# Designing an antibody Fv against a lipoyl-binding domain

The binder covers a surface of short strands and loops on a lipoyl-binding domain-containing protein from Planctomycetia. Exposed aromatic side chains lie there beside a serine-rich loop and several acidic residues. All structures and binding outcomes described here are model predictions, not measurements.

Target sequence: MTSSAFYEVRIPDFEIPAARLFLTAWLSSSGTHVESDDPLCEICAGDIVIEIMAKRNGVFYHAAVDVDDELVTGTLIGKIELESQFKR

Starting Fv: VH: EVKLDETGGGLVQPGRPMKLSCVASGFTFSDYRMNWVRQSPEKGLEWVAQILKEFLGYETYYSDSVKGRFTISRDDSKSSVYLQMNNLRAEDMGIYYCTSTRFSTDYWGQGTLVTVSA VL: DVVMTQTPLSLPVSLGDQASISCRSSQSLLNRRIKTDVHWYLQKPGQSPKLLIYKTKDRASGVPDRFSGSGSGTDFTLKISRVEAEDLGVYFCSQILNHKETFGGGTKLEIK

Backbone model:
């Protein structure tokens, strides 16, 4: 229980007034290894398309969010289980 | 020394249940996702089920071929993972491996044989 | 479901030869934008499979550098620059999509 280190991937405040946000695609599969700057998912805000990138290396797990679900600032879209320096 | 020790296999009639167990040692069991993978001459290697760590809510995933019939579970206090198999079919026959995964680390047991025969 | 197709089914070699094994994924038919990676395993006679390559090109701990992985999209390759006796066995590729792992049918590396 205490040995897990995770980075929470949450929808940031995009500062787009009145835009509704939707998850339009996953770009990284759940349970797979990702590296920093790997694209995780695609969000739309009206006509604007935004890719959410990984900020850390590790194993990416999807939250309970499906394609076409509406999102808000702070919505958890996934977690990255962080690597230790001794895992390589 | 890492060990994954599967038990519970044997002969079972179609439609009957069977429970597999796997006991782990030599690593911090609670840090690892656990899986069952089976191997048969006809179908090769097939992933069966996965259970995540406590911090990830012990979420479970199943192949479509077993969903609704099989249940994976774990008991971290006993360093053990289980596979409850209900309504067994001929296509479920094979060697069942317990596996553990953390990042680039991947451990496999020696397997336990499940034979489904009338 | 993803289908992983390996070729060849059997690969007879002499020790010291270069060997190349291919793996093709059907995953791109489902979502062309999903990042794809392949893992490689070696199953030696009488043993369970052991991880060799993960994330297409990264060697697992203790795997010698004569093993290399490459590929992207749907086509992936494992190469062995100089086959040694300890390399003999059956090689499997795999791909994970949303926790569900699919394995290739295997390639047996054996001496001529």
């Amino acid at each position: 229980m205490t040995s897990s280190a995770f980075y929470e991937v949450r929808i940031p405040d995009f500062e787009i007034p009145a835009a509704r946000l939707f998850l339009t695609a996953w770009l990284s599969s759940s349970g797979t290894h990702v590296e920093s700057d790997d694209p995780l998912c695609e969000i739309c805000a009206g006509d604007i398309v935004i890719e959410i990138m990984a900020k850390r290396n590790g194993v990416f797990y999807h939250a309970a969010v499906d394609v076409d679900d509406e999102l808000v600032t702070g919505t958890l879209i996934g977690k990255i289980e962080l690597e230790s320096q001794f895992k390589r | 020394e890492v060990k994954l020790d599967e038990t519970g296999g044997g002969l079972v009639q179609p439609g009957r249940p069977m429970k597999l167990s796997c006991v782990a040692s030599g690593f911090t069991f609670s840090d690892y996702r656990m899986n069952w993978v089976r191997q048969s001459p006809e179908k090769g290697l097939e992933w069966v089920a996965q259970i995540l760590k406590e911090f990830l809510g012990y979420e479970t995933y199943y192949s479509d071929s077993v969903k609704g019939r099989f249940t994976i579970s774990r008991d971290d206090s006993k360093s053990s993972v289980y596979l409850q198999m209900n309504n067994l079919r001929a296509e479920d026959m094979g060697i069942y491996y317990c596996t553990s995964t953390r990042f680039s680390t991947d451990y496999w047991g020696q397997g336990t044989l499940v034979t489904v025969s009338a | 479901d993803v289908v992983m197709t390996q070729t060849p089914l059997s690969l007879p070699v002499s020790l010291g030869d270069q060997a190349s094994i291919s793996c093709r994924s059907s995953q791109s038919l489902l979502n062309r934008r999903i990042k794809t990676d392949v893992h490689w395993y070696l199953q030696k006679p009488g043993q369970s499979p052991k991880l060799l390559i993960y994330k297409t090109k990264d060697r697992a701990s203790g795997v010698p550098d004569r093993f290399s992985g490459s590929g992207s999209g749907t086509d992936f390759t494992l190469k062995i620059s100089r086959v040694e006796a300890e390399d003999l066995g059956v090689y499997f590729c795999s791909q994970i999509l949303n926790h569900k792992e699919t394995f290739g049918g295997g390639t047996k590396l054996e001496i001529k």

Numbering runs sequentially along each chain, without an antibody numbering scheme. At the start, the heavy chain covers target F6, V59 and Y61 and reaches E81. The light chain meets the target loop from L27 to S30, along with H33 and the acidic E35, D38 and E42. Each mutant is made from, and compared with, the best design so far, called the reference.

## 1. Heavy-chain F55Q

In CDR-H2, heavy-chain F55 rests against target S4 and F6. Predicted affinity decreases sharply with glutamine, and the starting design remains the reference. The mutant cannot be placed reliably on the target. Losing an aromatic contact with F6 may be costly in this particular setting.

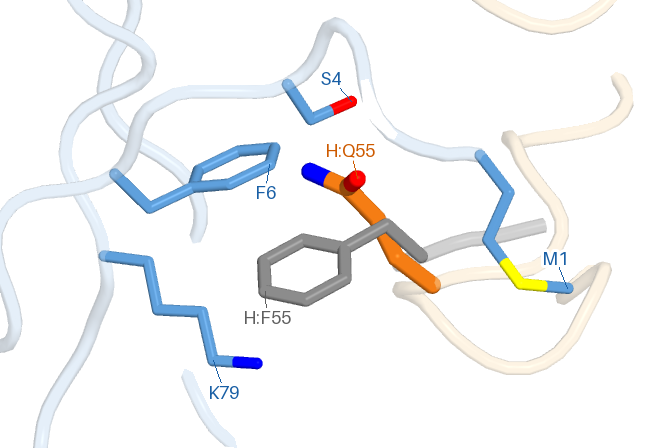
Heavy-chain F55Q, overlaid on the earlier design's pose near target S4, F6 and K79, with the old side chain gray, the new one orange and target residues blue. Each close-up shows one of several predicted models, with close polar atoms joined by dashes; the discussion ignores those that don't recur across predictions.

## 2. Light-chain R33K

Light-chain R33, in CDR-L1, touches target L27 and forms a salt bridge with E42. Lysine is predicted to be tolerated, ranking about level, and the reference stays. K33 preserves both interactions, presumably because it too offers a long aliphatic stem with a positive tip.

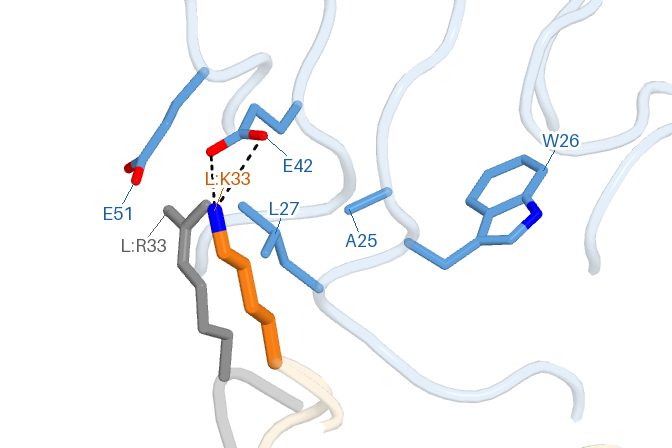
Light-chain R33K beside target W26, L27 and E42.

## 3. Light-chain I34V

The next CDR-L1 residue, light-chain I34, only grazes target W26 and L27. The valine mutant is expected to be a weaker binder and is dropped. Its position on the target is uncertain, and such faint original contacts do little to explain the loss.

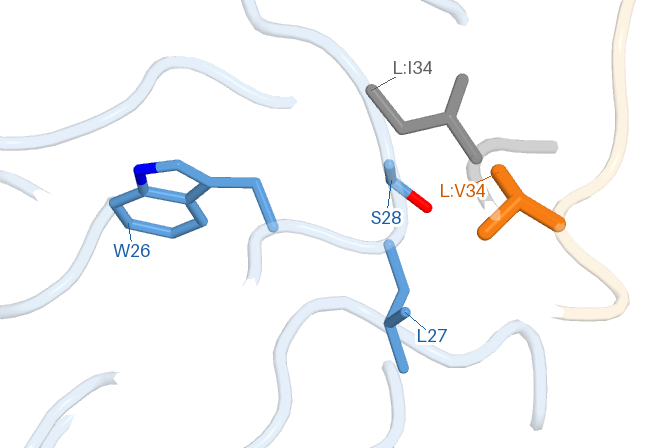
Light-chain I34V near target W26, L27 and S28.

## 4. Heavy-chain K53I

Heavy-chain K53, in CDR-H2, forms a salt bridge with target E81. With isoleucine, predicted affinity increases greatly, and this mutant becomes the reference.

I53 lies against target M1 and F6. Heavy-chain D31 and F55 gain contacts with target M1 and K79, respectively, and light-chain N98 adds a backbone hydrogen bond with target S30. Heavy-chain R33 stops packing against target Y61, and light-chain K55 loses its hydrogen bond to target H33. An exposed salt bridge competes with water, so nonpolar packing and the accompanying adjustments may be worth more.

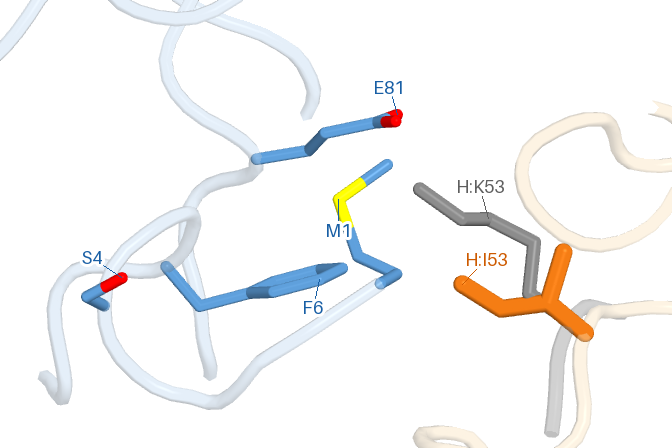
Heavy-chain K53I among target M1, S4, F6 and E81.

## 5. Light-chain N98K

In CDR-L3, light-chain N98 hydrogen-bonds with target S29 and S30, partly through its backbone. Lysine is predicted to destabilize the complex severely and is rejected. No dependable binding geometry emerges. A long, charged side chain probably fits poorly where the two loops meet so closely.

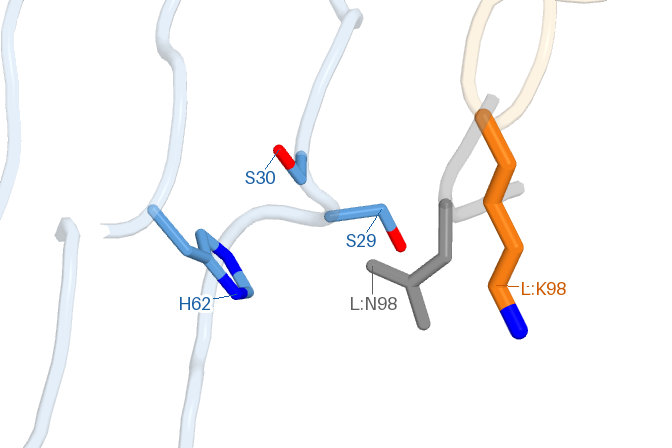
Light-chain N98K beside target S29, S30 and H62.

## 6. Heavy-chain D31S

Heavy-chain D31, in CDR-H1, touches target M1 and hydrogen-bonds to its backbone. The serine mutant ranks lower, leaving the reference unchanged. S31 merely brushes target T2, S4 and E81. New polar contacts elsewhere, including a salt bridge from heavy-chain R33 to target E81, apparently fail to offset the lost hold on the target's N-terminus.

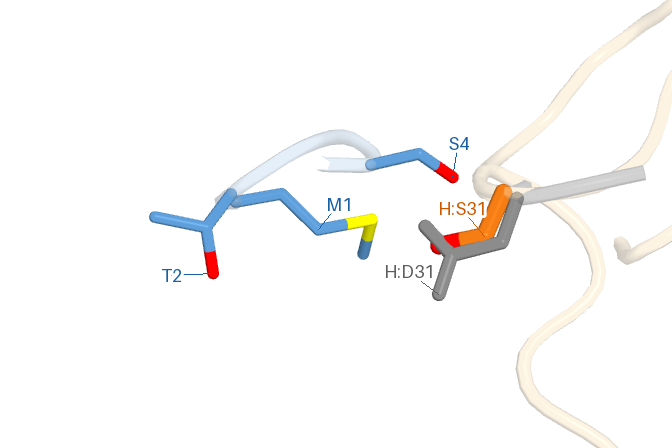
Heavy-chain D31S near target M1, T2 and S4.

## 7. Light-chain I96P

Light-chain I96, in CDR-L3, makes only glancing contact with target G31 and T32. Proline is predicted to be highly damaging and is not kept. The model finds no convincing pose. Proline restricts the backbone and lacks an amide hydrogen, so it may distort the loop that presents light-chain N98 and H99.

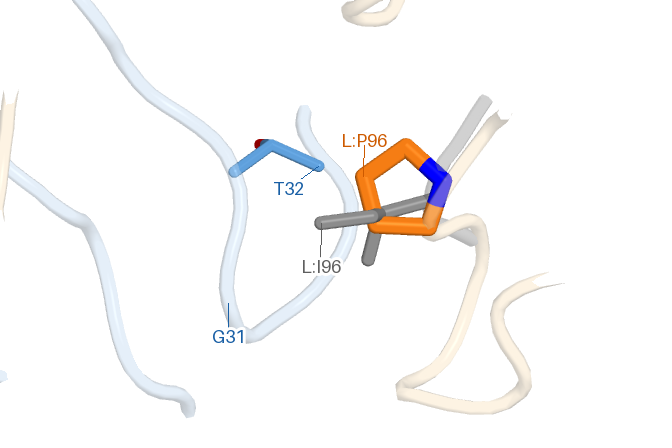
Light-chain I96P next to target G31 and T32.

## 8. Heavy-chain F103W

Heavy-chain F103, in CDR-H3, nestles among target H33, G58, V59, E81, L82, E83 and F86. The tryptophan mutant is expected to be a much weaker binder and is discarded. W103 still touches H33 and E81 through E83, but loses G58, V59 and F86. Heavy-chain R33 gains a salt bridge to target E81, while heavy-chain D31 and F55 lose N-terminal contacts. The larger ring probably cannot seat as snugly.

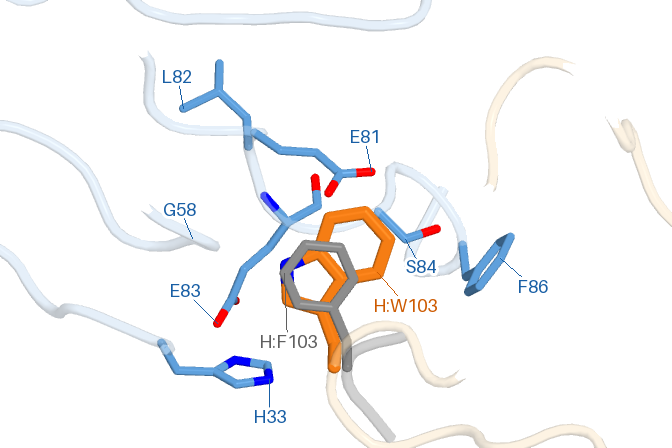
Heavy-chain F103W with target H33, G58, E81, L82, E83 and F86.

## 9. Heavy-chain L52Q

In CDR-H2, heavy-chain L52 leans on target Y61. Glutamine ranks far lower, so leucine stays. The mutant's docking is unresolved, but a polar amide is plausibly a poor substitute for leucine's nonpolar fit against the tyrosine ring.

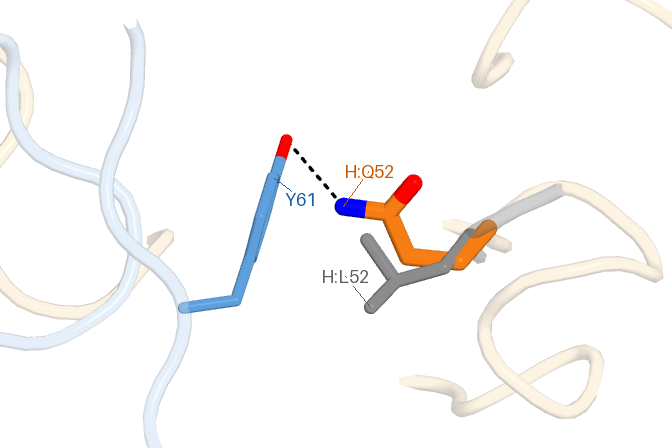
Heavy-chain L52Q beside target Y61.

## 10. Heavy-chain D31E + L52I

Heavy-chain D31 contacts target M1, including its backbone, and heavy-chain L52 contacts target Y61. Together, the edits are predicted to destabilize the complex strongly, and neither is adopted. No trustworthy pose results. Both preserve chemical character, suggesting that length or branching matters, though the loss cannot be assigned to either one.

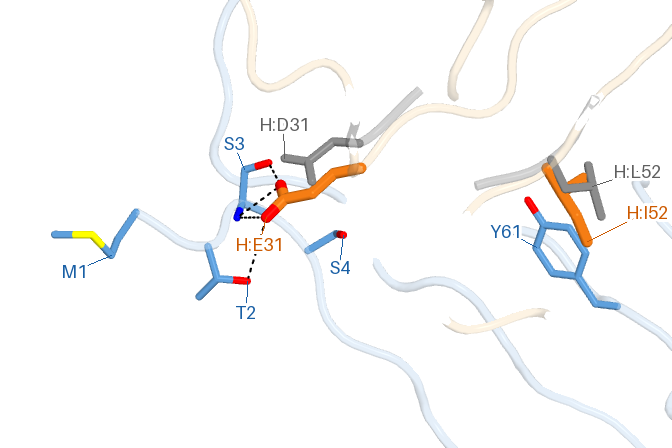
Heavy-chain D31E + L52I with target M1, S3, S4 and Y61.

## 11. Heavy-chain F103M

This edit returns to heavy-chain F103, held between target H33, V59 and the stretch around L82. Predicted affinity decreases steeply with methionine, and the reference stands. The complex cannot be modelled with confidence. Since both a flexible chain and a larger ring fare badly, the site appears to favor phenylalanine's shape as well as its hydrophobicity.

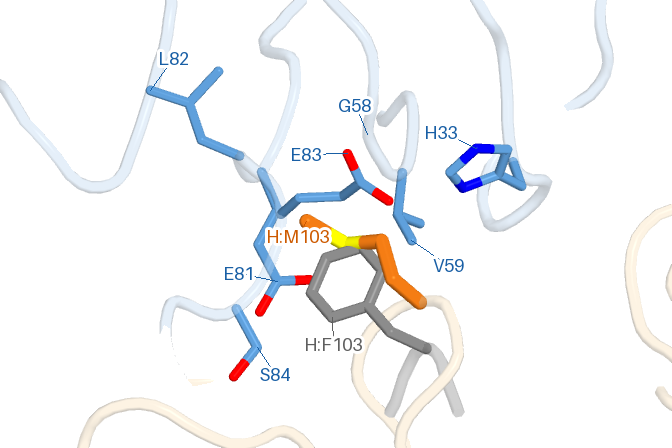
Heavy-chain F103M among target H33, V59, E81, L82 and E83.

## 12. Light-chain I34T + N98K

In the reference, light-chain I34 sits against target L27, while light-chain N98 hydrogen-bonds with target S29 and S30. The pair is predicted to be very damaging and is set aside. Its binding mode remains undefined. N98K alone already causes a large loss, so this mutant says little about threonine at position 34.

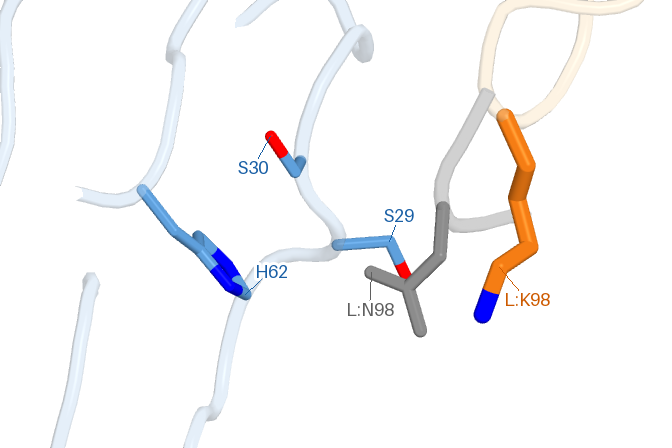
Light-chain N98K near target S29, S30 and H62.

## 13. Heavy-chain R33V

Heavy-chain R33, in CDR-H1, hydrogen-bonds to target Y61. The valine mutant ranks lower and is not carried forward. V33 scarcely reaches Y61, and light-chain N98 loses hydrogen bonds to target S29 and S30, although light-chain R33 gains a salt bridge with target E51. Removing arginine's long polar reach may loosen the surrounding interface.

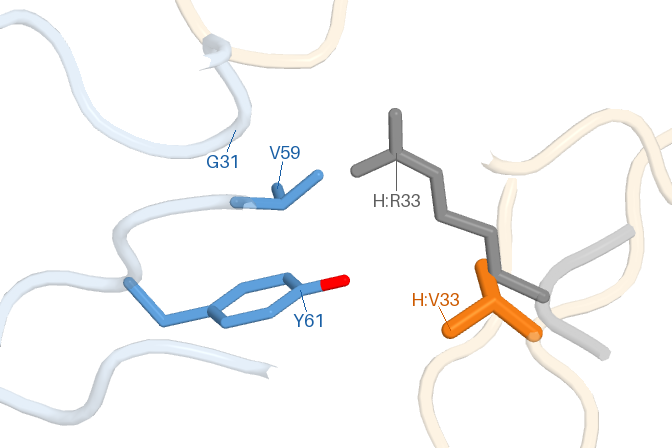
Heavy-chain R33V near target G31, V59 and Y61.

## 14. Heavy-chain F55Q + light-chain R33M

Heavy-chain F55 now contacts target S3, F6 and K79. Light-chain R33 touches target L27 and pairs with E42. The combination is predicted to be advantageous and becomes the reference, retaining heavy-chain K53I.

Q55 stays against target F6, hydrogen-bonds to S3 and uses its backbone to bond with K79. M33 has no persistent target contact, and heavy-chain D31 shifts from target M1 to S3. The new hydrogen bonds may help, but neither edit is tested alone on this background. The contrast with mutant 1 suggests that glutamine's effect depends on heavy-chain K53I, light-chain R33M or both.

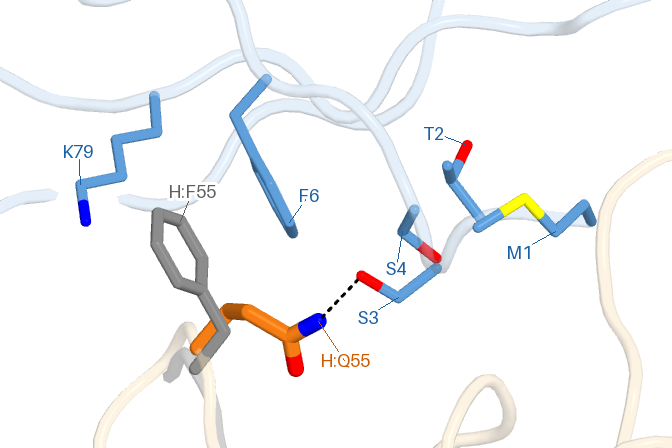
Heavy-chain F55Q beside target S3, F6 and K79.

## 15. Heavy-chain R33S

In the current reference, heavy-chain R33 hydrogen-bonds to target Y61 and to the backbone of G31, which it also rests against. The serine mutant is expected to be a far weaker binder, so arginine remains. S33 makes no lasting contact, though heavy-chain R102 gains one with target E81. Like valine, serine seems too short to span the gap.

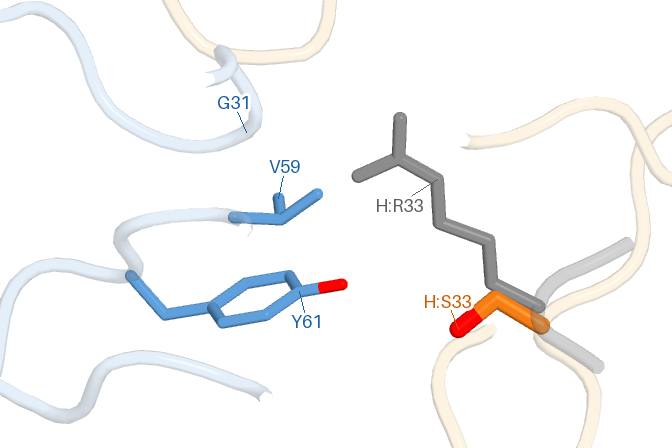
Heavy-chain R33S with target G31, V59 and Y61.

## 16. Heavy-chain T101D

Heavy-chain T101, in CDR-H3, has no consistent contact with the target. Aspartate is predicted to stabilize the complex, and this mutant becomes the reference.

D101 also stays clear of the target. Heavy-chain F103 trades packing against target H33 for a backbone hydrogen bond to it, and light-chain M33 gains contact with target W26. Heavy-chain D31 and I53 lose their contacts with target S3 and F6, respectively. The benefit is probably indirect, perhaps through the shape of CDR-H3, but the contacts do not establish a cause.

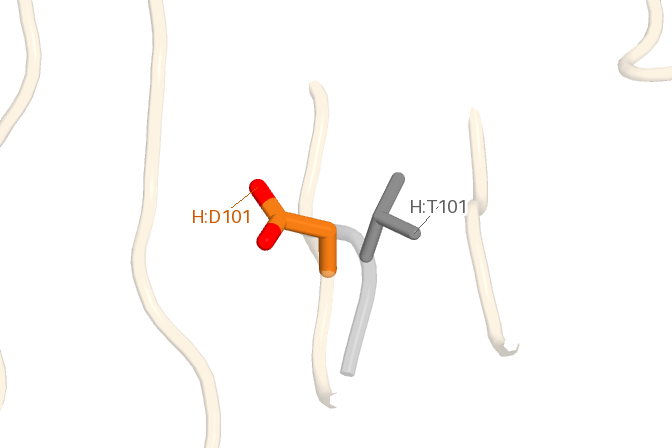
Heavy-chain T101D, with no target residue close enough to be drawn.

## What this target favors

Mutant 16 is the best design overall, ranking far above the start with a confidently predicted interface. It carries heavy-chain K53I + F55Q + T101D and light-chain R33M.

Final Fv: VH: EVKLDETGGGLVQPGRPMKLSCVASGFTFSDYRMNWVRQSPEKGLEWVAQILIEQLGYETYYSDSVKGRFTISRDDSKSSVYLQMNNLRAEDMGIYYCTSDRFSTDYWGQGTLVTVSA VL: DVVMTQTPLSLPVSLGDQASISCRSSQSLLNRMIKTDVHWYLQKPGQSPKLLIYKTKDRASGVPDRFSGSGSGTDFTLKISRVEAEDLGVYFCSQILNHKETFGGGTKLEIK

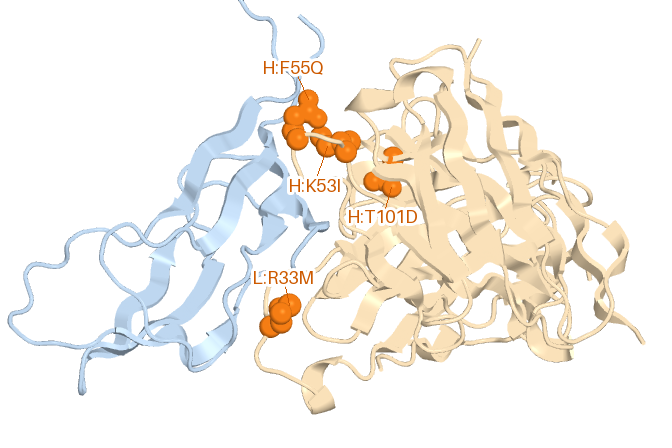
The final complex, with the target pale blue, the binder pale orange and side chains that differ from the start shown as orange spheres.

On the heavy chain, the predictions favor phenylalanine at 103 against target V59 and E81 through E83, leucine at 52 against target Y61, and arginine at 33 reaching target G31 and Y61. L56 and Q55 cover target F6, while R102 pairs with target E81. Isoleucine is preferred to lysine at 53, and aspartate to threonine at 101, although neither keeps a steady contact in the final model. Glutamine at 55 is supported only alongside heavy-chain I53 and light-chain M33.

On the light chain, the predictions favor a close fit along the target's serine-rich loop. N98 and H99 hydrogen-bond around target S29 and S30, and I34 and K35 pair with the backbone of target L27. R32 and K35 supply positive charge for target E42 and D38. Position 33 is more permissive, accepting lysine or, in combination, methionine.

The predictions argue against shortening heavy-chain R33, D31 or light-chain I34, replacing heavy-chain F103 with tryptophan or methionine, and putting glutamine at heavy-chain 52. They also disfavor proline at light-chain 96 and lysine at light-chain 98. Across this surface, modelled binding appears to depend on side-chain shape and reach more than on preserving every salt bridge.